Scientist: What strikes me first on this target is a phenylalanine at the end of one of its helices, an oily aromatic ring with an aspartate two residues further on. The protein is the plasmid maintenance system killer, from bacteria, and the binder is a 94-residue minibinder.
Target sequence: MHIGKFRHRGLKRLYEDDDGSLLPAASVRKIKAILAALQFADNLSQVQTVPGWKLHPLKAGRKGEYSITVTGNWRVTFMVKGSVITDLNFEDYH
Starting binder: QRFDALAASAMALMDVGPDASPEMREERARAHEYFLEVADAVRDLYERGEPMDRELERRISRVVDAGGEERGFSEAVVATLKFALLVLIRMLRQ

Predicted structure:
């Protein structure tokens, strides 16, 4: 699949420049792995093979978005449009 | 140097979470070792100019199936190993 637009500047900087300075240092390794998996997977079913990531669609006012757990309440969210992963965000959920 | 960085990125897909049982941690440690063995084979092919194509992805998938059965890895670990090596091969293709 292809990475499109970012909603989070820290994710964009990590993806484009390999610079994790705007992300929690302890999470950079996992976030890099998430971005690589999304970029190089053929589909989300392959990404779902990573059991601790809890990949799932969001509901209610977030319908059309997907979530991958990073740590605690922090997650990477994104939309899928065809083969493009877009609107990537890194957020705290409650 | 580049190969090592890409292999490390792909191997992060197999990291355990903080809630992993001792049994899960031990299995993942053995899977990390096996990932490195297979990654070394991929390195040799890459350095010899072999194409990083879908046929190689299928060959490596079969190698992981056989090696996983021999080592008694769970289906989940085998699936994650295959995906991590697929990501490595595709990163090298770029």
């Amino acid at each position: 699949m292809h990475i499109g637009k970012f909603r989070h500047r820290g994710l964009k900087r990590l993806y484009e420049d390999d610079d994790g300075s705007l992300l929690p240092a302890a999470s950079v390794r996992k976030i890099k792995a998430i971005l690589a998996a999304l970029q190089f997977a053929d589909n989300l079913s392959q990404v779902q093979t990573v059991p601790g990531w809890k990949l799932h669609p969001l509901k209610a006012g977030r319908k059309g978005e997907y979530s991958i757990t990073v740590t605690g309440n922090w997650r990477v969210t994104f939309m899928v449009k065809g083969s493009v992963i877009t609107d990537l965000n890194f957020e705290d959920y409650h | 140097q580049r190969f090592d960085a890409l292999a490390a990125s792909a191997m992060a897909l197999m990291d355990v979470g903080p809630d992993a049982s001792p049994e899960m941690r031990e299995e993942r440690a053995r899977a990390h070792e096996y990932f490195l063995e297979v990654a070394d084979a991929v390195r040799d092919l890459y350095e010899r100019g072999e194409p990083m194509d879908r046929e190689l992805e299928r060959r490596i998938s079969r190698v992981v199936d056989a090696g996983g059965e021999e080592r008694g890895f769970s289906e989940a670990v085998v699936a994650t190993l295959k995906f991590a090596l697929l990501v490595l091969i595709r990163m090298l293709r770029q």
How does the starting binder meet that phenylalanine?

Colleague: That is the target's Phe40. In the model, the binder's helix 4 lies against it through Val87, Arg90 and Met91, with Gln94 just beyond. Arg90 also pairs with the target's Asp42. Helix 1 covers a second area, where Leu13 meets Ala33 and Trp53. Keep in mind that all of this, structures and outcomes both, is computed; no assay stands behind any of it.

Scientist: The starting design is the first incumbent, then. Which direction does the predicted affinity move with arginine 54 to histidine, on helix 3, plus glutamine 94 to serine, near the C-terminus?

Colleague: Nowhere; it is predicted to stay put, and the incumbent stands. Arg54 forms a salt bridge with the target's Asp42, and His54 makes no lasting contact. Ser94 still touches Phe40, as Gln94 does. The lost charge pair may matter little because Arg90 also serves Asp42.

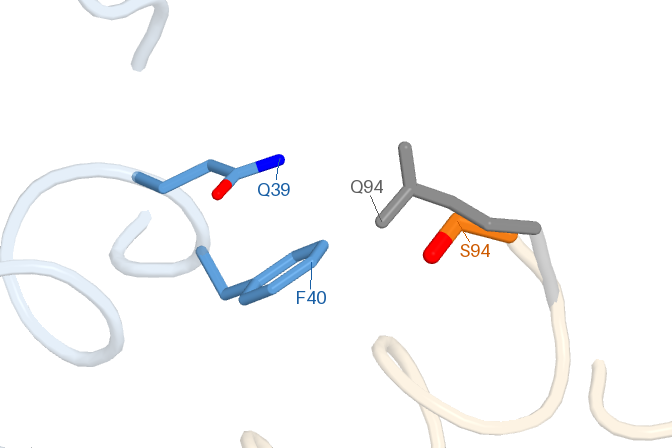
Glutamine 94 to serine beside the target's Gln39 and Phe40, with the old side chain in gray, the new one in orange and the target in blue. Only one of the repeated predictions is pictured each time, with dashes for its possible hydrogen bonds; only those that persist from model to model count as bonds in the text.

Scientist: Now arginine 54 to lysine, with alanine 76 to isoleucine on helix 4. Is the pair expected to be affinity-enhancing or affinity-reducing?

Colleague: Expected to be neither, so the incumbent stays. Lys54 keeps the positive charge but loses the salt bridge with Asp42. Ile76 rests firmly on the target's Thr49, which Ala76 only grazes. A gain and a loss may cancel here, but the paired mutant cannot show that.

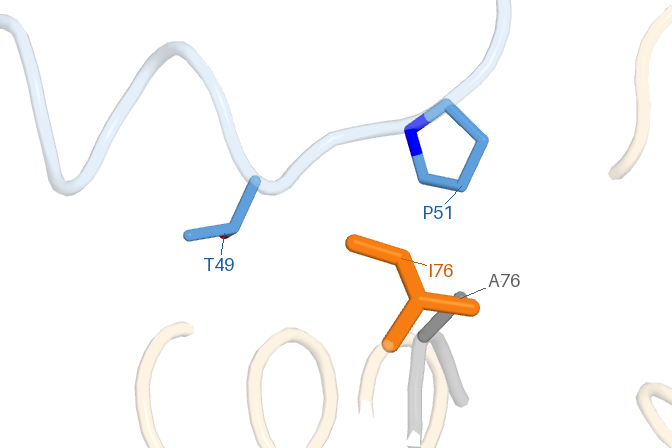
Alanine 76 to isoleucine, drawn with Thr49 and Pro51 of the target.

Scientist: Two neighbours on helix 1: alanine 8 to glycine and serine 9 to histidine. Real talk, is this bad news for binding?

Colleague: Yes, predicted binding suffers, and the incumbent is kept. Gly8 has the same slight touch on the target's Arg29 as Ala8. Ser9 only brushes Lys32 and Ala33, whereas His9 lies against Lys32 and hydrogen-bonds to it. More contact, then, but a worse prediction. The contacts don't account for it, and the two substitutions can't be separated.

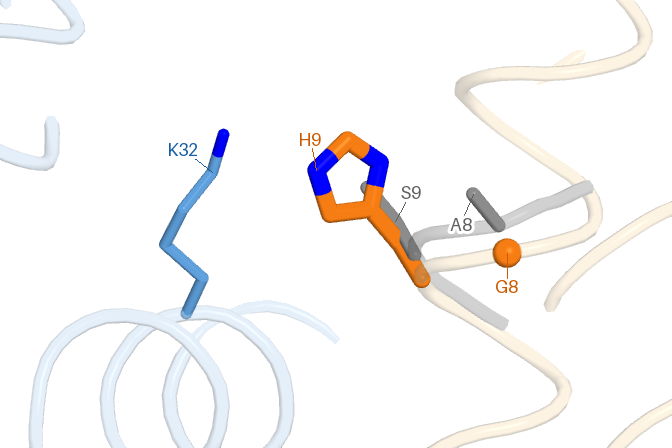
Alanine 8 to glycine and serine 9 to histidine, near Lys32 of the target.

Scientist: Will the target be bound less tightly after aspartate 15 to tyrosine, in the loop after helix 1?

Colleague: Yes, less tightly, by prediction, so the mutant is dropped. Asp15 makes a salt bridge with the target's Arg29. Tyr15 has only a glancing touch on Pro51, and the binder's Ala12 loses its own contact with Arg29. Tyrosine has no negative charge to offer an arginine, which may be part of the cost.

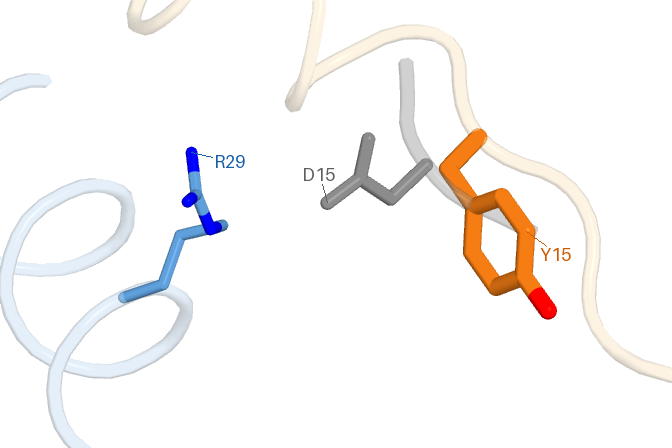
Aspartate 15 to tyrosine, with Arg29 of the target.

Scientist: Rate valine 87 to aspartate, in the middle of helix 4, as a modification to the binder's binding.

Colleague: Harmful, most likely, and by a large margin; the incumbent remains. Val87 sits against Phe40. With Asp87, the model no longer settles on a trustworthy arrangement of the complex, so there are no new contacts to read. The likely reason is that a charged side chain is a poor partner for an oily ring.

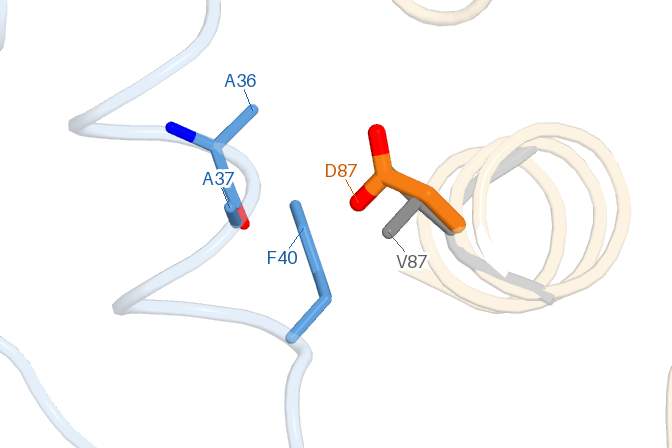
Valine 87 to aspartate, laid onto the earlier design's pose, with Ala36, Ala37 and Phe40 of the target.

Scientist: Which direction does the predicted affinity take with arginine 90 to tryptophan, one turn further along helix 4?

Colleague: Downward, and steeply, in the prediction. The incumbent keeps Arg90, whose side chain hydrogen-bonds to the backbone of Phe40, lies on its ring and forms a salt bridge with Asp42. Trp90 covers Ala36, Gln39 and Phe40, and the binder's Phe83 and Leu86 now reach Phe40 too. Met91 and Gln94 lose it. The extra greasy contact apparently can't replace a positive charge beside Asp42.

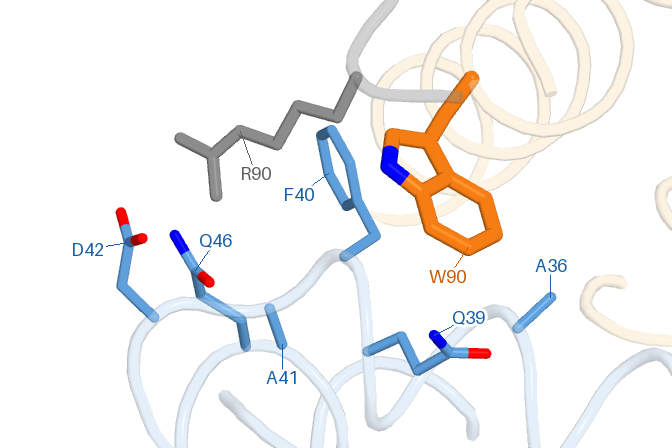
Arginine 90 to tryptophan, among Ala36, Gln39, Phe40, Ala41, Asp42 and Gln46 of the target.

Scientist: Back on helix 1, is alanine 12 to glutamine expected to be enhancing or reducing?

Colleague: Expected to be neither; the incumbent holds. Ala12 touches Arg29, and the longer Gln12 touches Arg29 and Ala33. Around it, Leu13 trades Ala33 for Val50, and Asp15 loses its salt bridge with Arg29. That bridge disappears here at no predicted cost, so its loss alone is a weak explanation for the tyrosine 15 result.

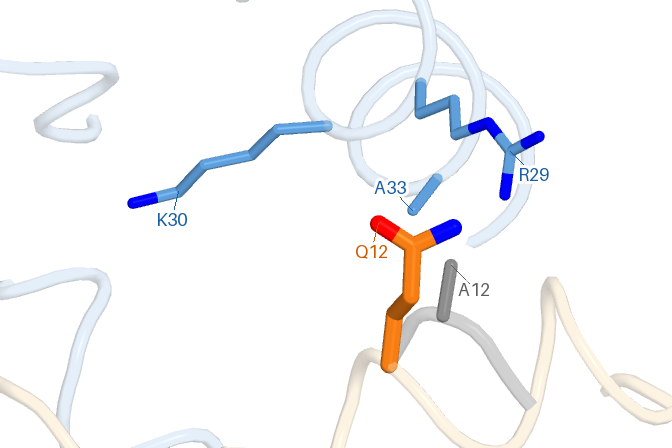
Alanine 12 to glutamine, with Arg29, Lys30 and Ala33 of the target.

Scientist: Arginine 90 again, this time to asparagine. Real talk, is it bad news for binding?

Colleague: Yes, predicted binding suffers badly, and Arg90 stays in the incumbent. Asn90 still touches Phe40, but the hydrogen bond to that residue's backbone and the salt bridge with Asp42 are both gone. Asparagine is polar but uncharged, so polarity by itself doesn't seem to be enough here.

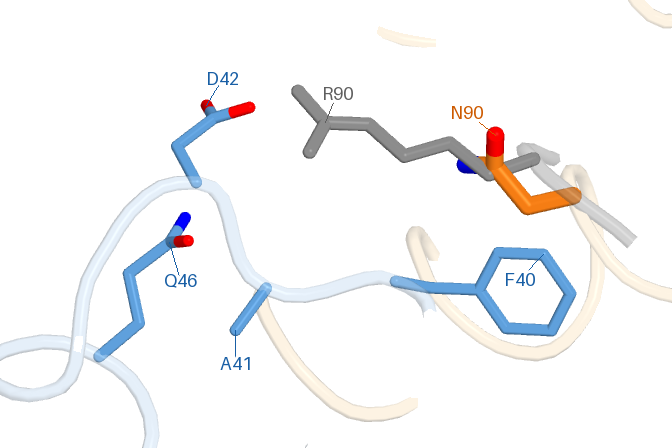
Arginine 90 to asparagine, with Phe40, Ala41, Asp42 and Gln46 of the target.

Scientist: Will the target be bound less tightly after leucine 13 to asparagine, on helix 1?

Colleague: Yes, far less tightly, according to the prediction, so the incumbent is unchanged. Leu13 sits on Ala33 and Trp53. Asn13 merely skims those two, along with Ala37 and Val50. Asp15 switches its salt bridge from Arg29 to Lys30 and gains a backbone-to-backbone hydrogen bond with Gly52, yet neither rescues the mutant. A polar side chain probably suits this apolar pocket badly.

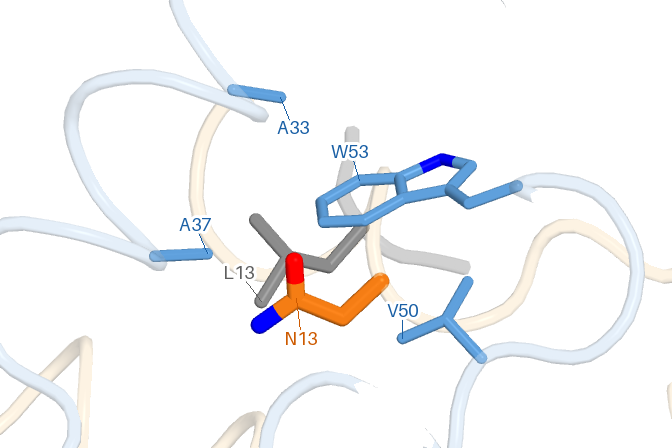
Leucine 13 to asparagine, with Ala33, Ala37, Val50 and Trp53 of the target.

Scientist: Rate serine 9 to threonine, on the same helix.

Colleague: Beneficial, most likely. This mutant is predicted to bind better and becomes the new incumbent. Ser9 only brushes Lys32 and Ala33, while Thr9 makes firm contact with Lys32. Threonine keeps serine's hydroxyl and adds a methyl group, and that small increase in size may be what helps.

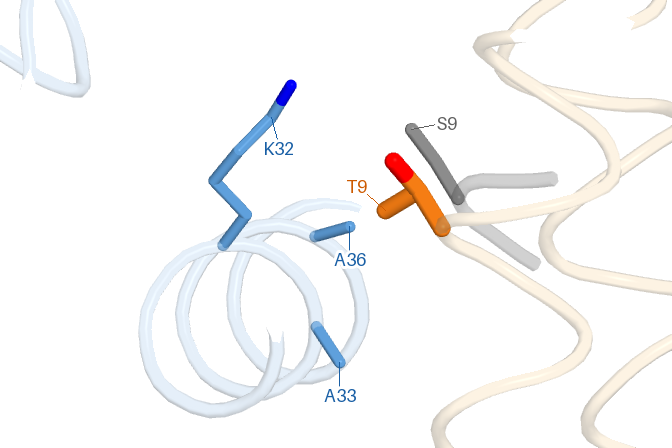
Serine 9 to threonine, with Lys32, Ala33 and Ala36 of the target.

Scientist: With Thr9 in place, which direction does the predicted affinity move with alanine 8 to aspartate plus phenylalanine 83 to leucine, on helix 4?

Colleague: Nowhere; the prediction holds level, and so does the incumbent. Asp8 gains a salt bridge with Arg29. Phe83 fills a pocket of Ala37, Ala41, Gln46, Val47 and Val50, but the smaller Leu83 reaches only Ala41 and Gln46. The new charge pair may be offsetting the lost contact, though nothing here separates the two.

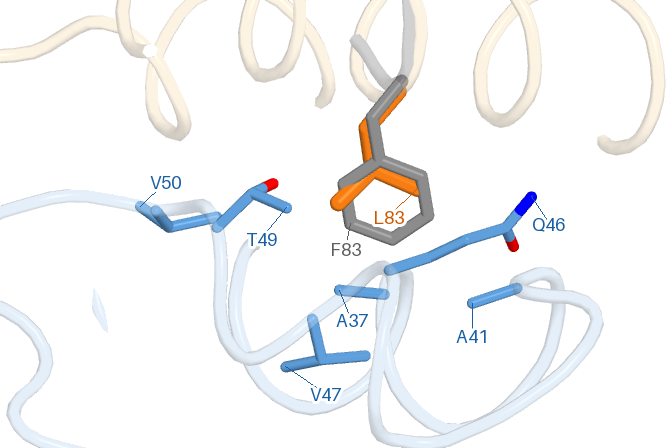
Phenylalanine 83 to leucine, with Ala37, Ala41, Gln46, Val47, Thr49 and Val50 of the target.

Scientist: Is glutamine 94 to methionine expected to enhance affinity or reduce it?

Colleague: Expected to do neither, so the incumbent carries on. Gln94 and Met94 both touch Phe40, and no other contact shifts. Serine at this position, tried alongside a change at 54, also made no difference. The edge of the Phe40 patch seems indifferent to polarity.

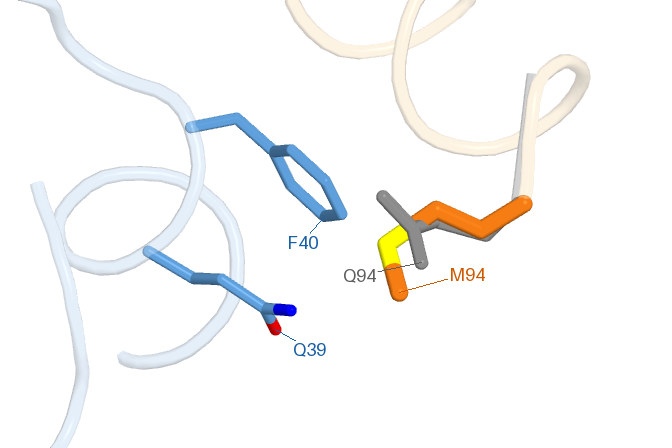
Glutamine 94 to methionine, with Gln39 and Phe40 of the target.

Scientist: Real talk, is alanine 8 to valine bad news for binding?

Colleague: No, it's neutral news in the prediction, and the incumbent is kept. Ala8 has a faint touch on Arg29, and Val8 has no lasting contact at all. So little is at stake at this position that a slightly larger apolar side chain changes nothing visible.

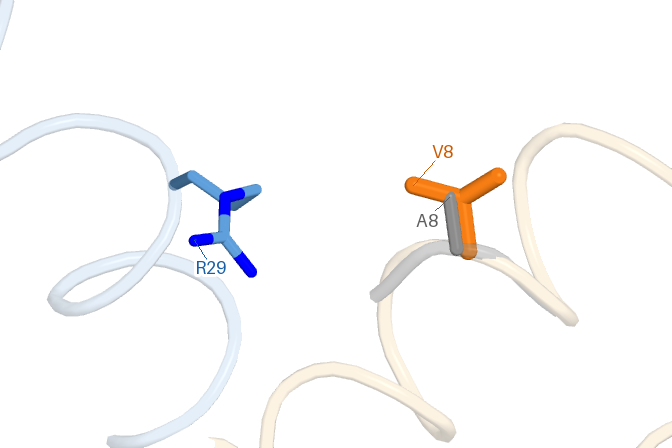
Alanine 8 to valine, near Arg29 of the target.

Scientist: Will the target be bound less tightly after threonine 9 to aspartate?

Colleague: Yes, less tightly, by prediction; Thr9 stays in the incumbent. That may surprise, because Asp9 keeps the contact with Lys32 and adds a salt bridge to it. Elsewhere, Val87 loses its contact with Ala36. That loss may contribute, but the contacts give no full explanation. A new salt bridge is no guarantee of a better prediction.

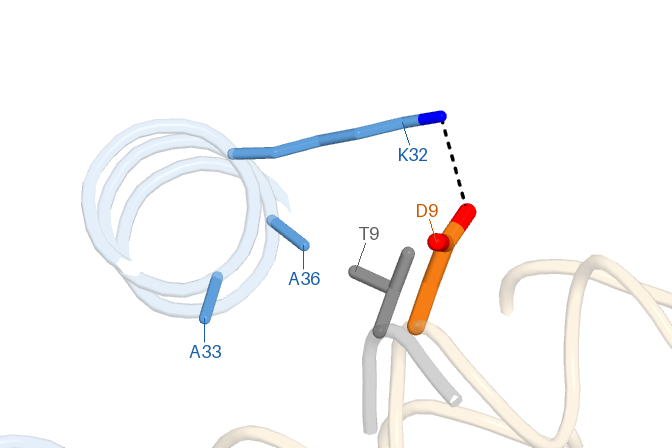
Threonine 9 to aspartate, with Lys32, Ala33 and Ala36 of the target.

Scientist: Rate this pair: alanine 12 to isoleucine on helix 1, and arginine 28 to tyrosine on helix 2.

Colleague: Beneficial, most likely. The double mutant is predicted to bind better and becomes the incumbent. Ala12 touches Arg29, while Ile12 covers Arg29 and Ala33. Position 28 rests on the target's Pro51 either way. Nearby, Thr9 moves from Lys32 to Ala33, Leu13 adds Val50 and Val16 gains Pro51, while Asp15 gives up its salt bridge with Arg29. More apolar contact is a plausible reason, but the credit can't be divided between the two.

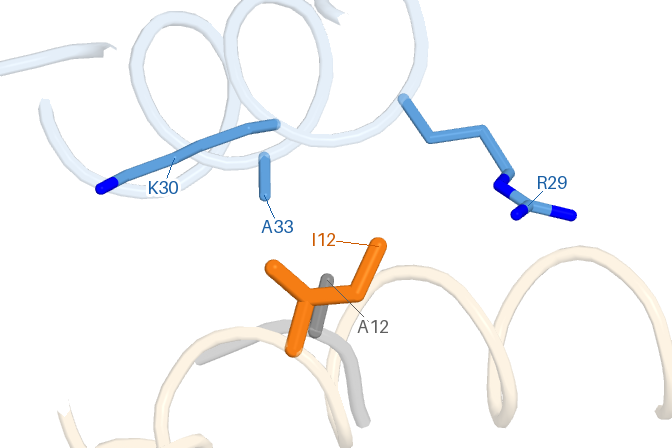
Alanine 12 to isoleucine, with Arg29, Lys30 and Ala33 of the target.

Scientist: On that new background, which direction does the predicted affinity move with phenylalanine 83 to tyrosine?

Colleague: Nowhere; it is predicted to stay level, and the incumbent keeps Phe83. Tyr83 retains every contact of the phenylalanine and adds a side-chain hydrogen bond to the backbone of Ala37, which Leu13 now touches as well. The added hydroxyl may cost about as much as it earns, since it has to give up water.

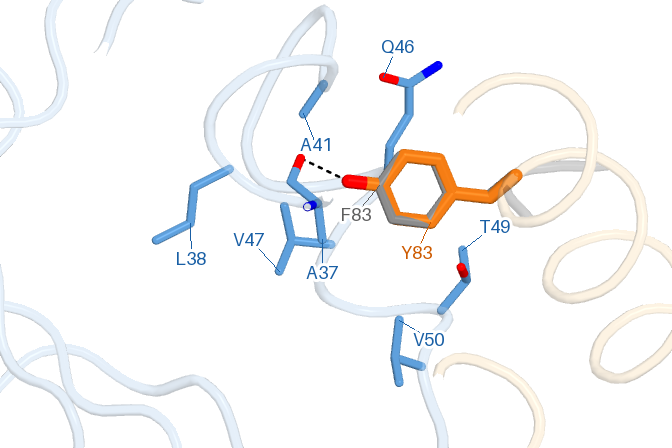
Phenylalanine 83 to tyrosine, with Ala37, Leu38, Ala41, Gln46, Val47, Thr49 and Val50 of the target.

Scientist: Is methionine 91 to asparagine, on helix 4, expected to be enhancing or reducing?

Colleague: Expected to be neither, and the incumbent stays as it is. Met91 and Asn91 both touch Phe40. Polarity is tolerated here, in contrast to the aspartate at 87, perhaps because asparagine carries no charge.

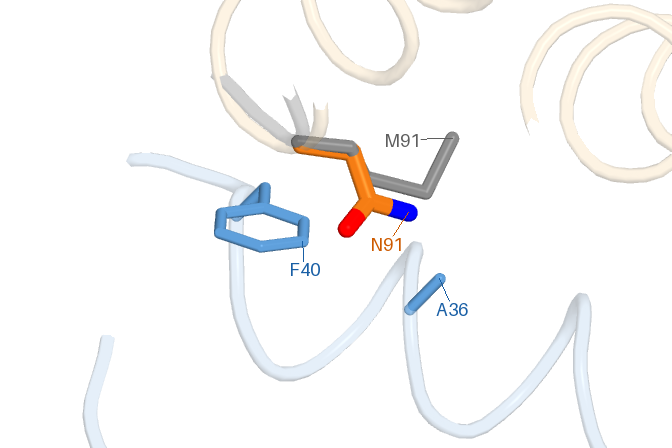
Methionine 91 to asparagine, with Ala36 and Phe40 of the target.

Scientist: Methionine 24 to valine on helix 2, together with arginine 90 to valine. Real talk, is that bad news for binding?

Colleague: Yes, predicted binding suffers badly, and the incumbent is retained. Met24 barely reaches Pro51 and Val24 doesn't reach it. Val90 still touches Phe40 but loses the backbone hydrogen bond and the salt bridge with Asp42. Val87 also comes away from Ala36 and Phe40. Asp19 gains a salt bridge with Lys54, without rescuing the mutant. The pair is confounded, but losing the charge at 90 fits the tryptophan and asparagine results.

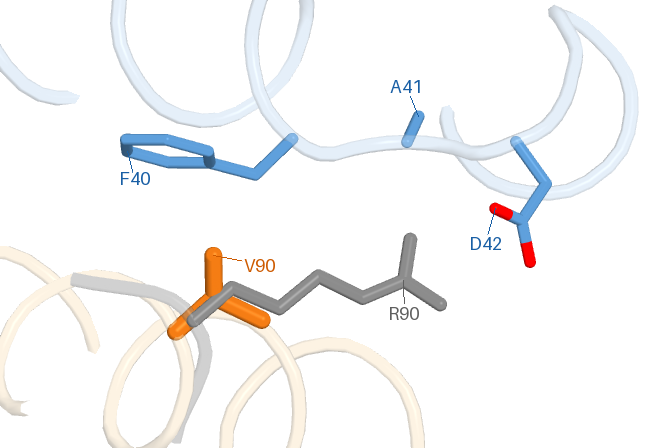
Arginine 90 to valine, with Phe40, Ala41 and Asp42 of the target.

Scientist: Will the target be bound less tightly after glutamine 94 to phenylalanine?

Colleague: No, equally tightly, as far as the prediction can tell, so the incumbent is unchanged. Phe94 touches Phe40 just as Gln94 does. An aromatic side chain earns no more here than serine or methionine, which suggests that position 94 has little influence.

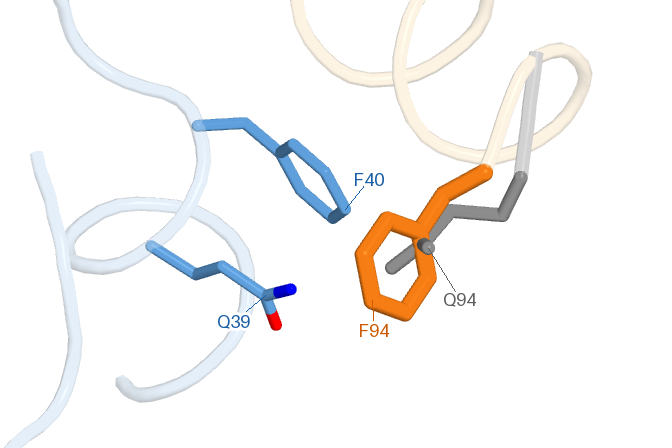
Glutamine 94 to phenylalanine, with Gln39 and Phe40 of the target.

Scientist: Which design is the overall best, and what does it carry?

Colleague: The incumbent with Thr9, Ile12 and Tyr28, predicted to bind far better than the starting design.
Final binder: QRFDALAATAMILMDVGPDASPEMREEYARAHEYFLEVADAVRDLYERGEPMDRELERRISRVVDAGGEERGFSEAVVATLKFALLVLIRMLRQ

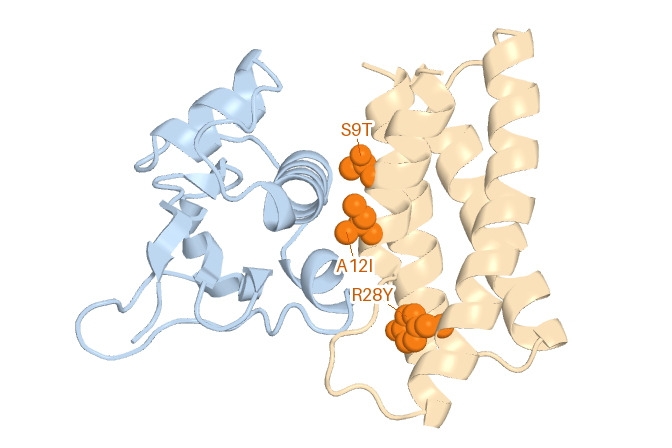
The whole final complex, with the target in pale blue, the binder in pale orange and the side chains that differ from the start as orange spheres.

Scientist: So what does this target want from a binder?

Colleague: The predictions favor two anchors. At Phe40 and Asp42, they favor a positively charged arginine at 90, since tryptophan, asparagine and valine there all come out far worse. Beside it, 87 wants a small apolar side chain and no negative charge. On the other side, 13 wants an apolar side chain such as leucine against Ala33, Val50 and Trp53, and asparagine is strongly disfavored.

Scientist: And the supporting positions?

Colleague: Threonine is favored at 9, and aspartate is not, despite its salt bridge. Isoleucine at 12 and tyrosine at 28 are favored as a pair, with their separate shares unknown. At 83, an aromatic ring fills the pocket with or without a hydroxyl; leucine also held level, but only alongside Asp8. Tyrosine is best avoided at 15, for reasons that remain unclear. Positions 91 and 94 tolerate what was tried, and 54 seems to as well, though only in paired mutants. The predictions favor protecting the anchors first, then adding snug apolar contact on helix 1, rather than collecting salt bridges at the edge.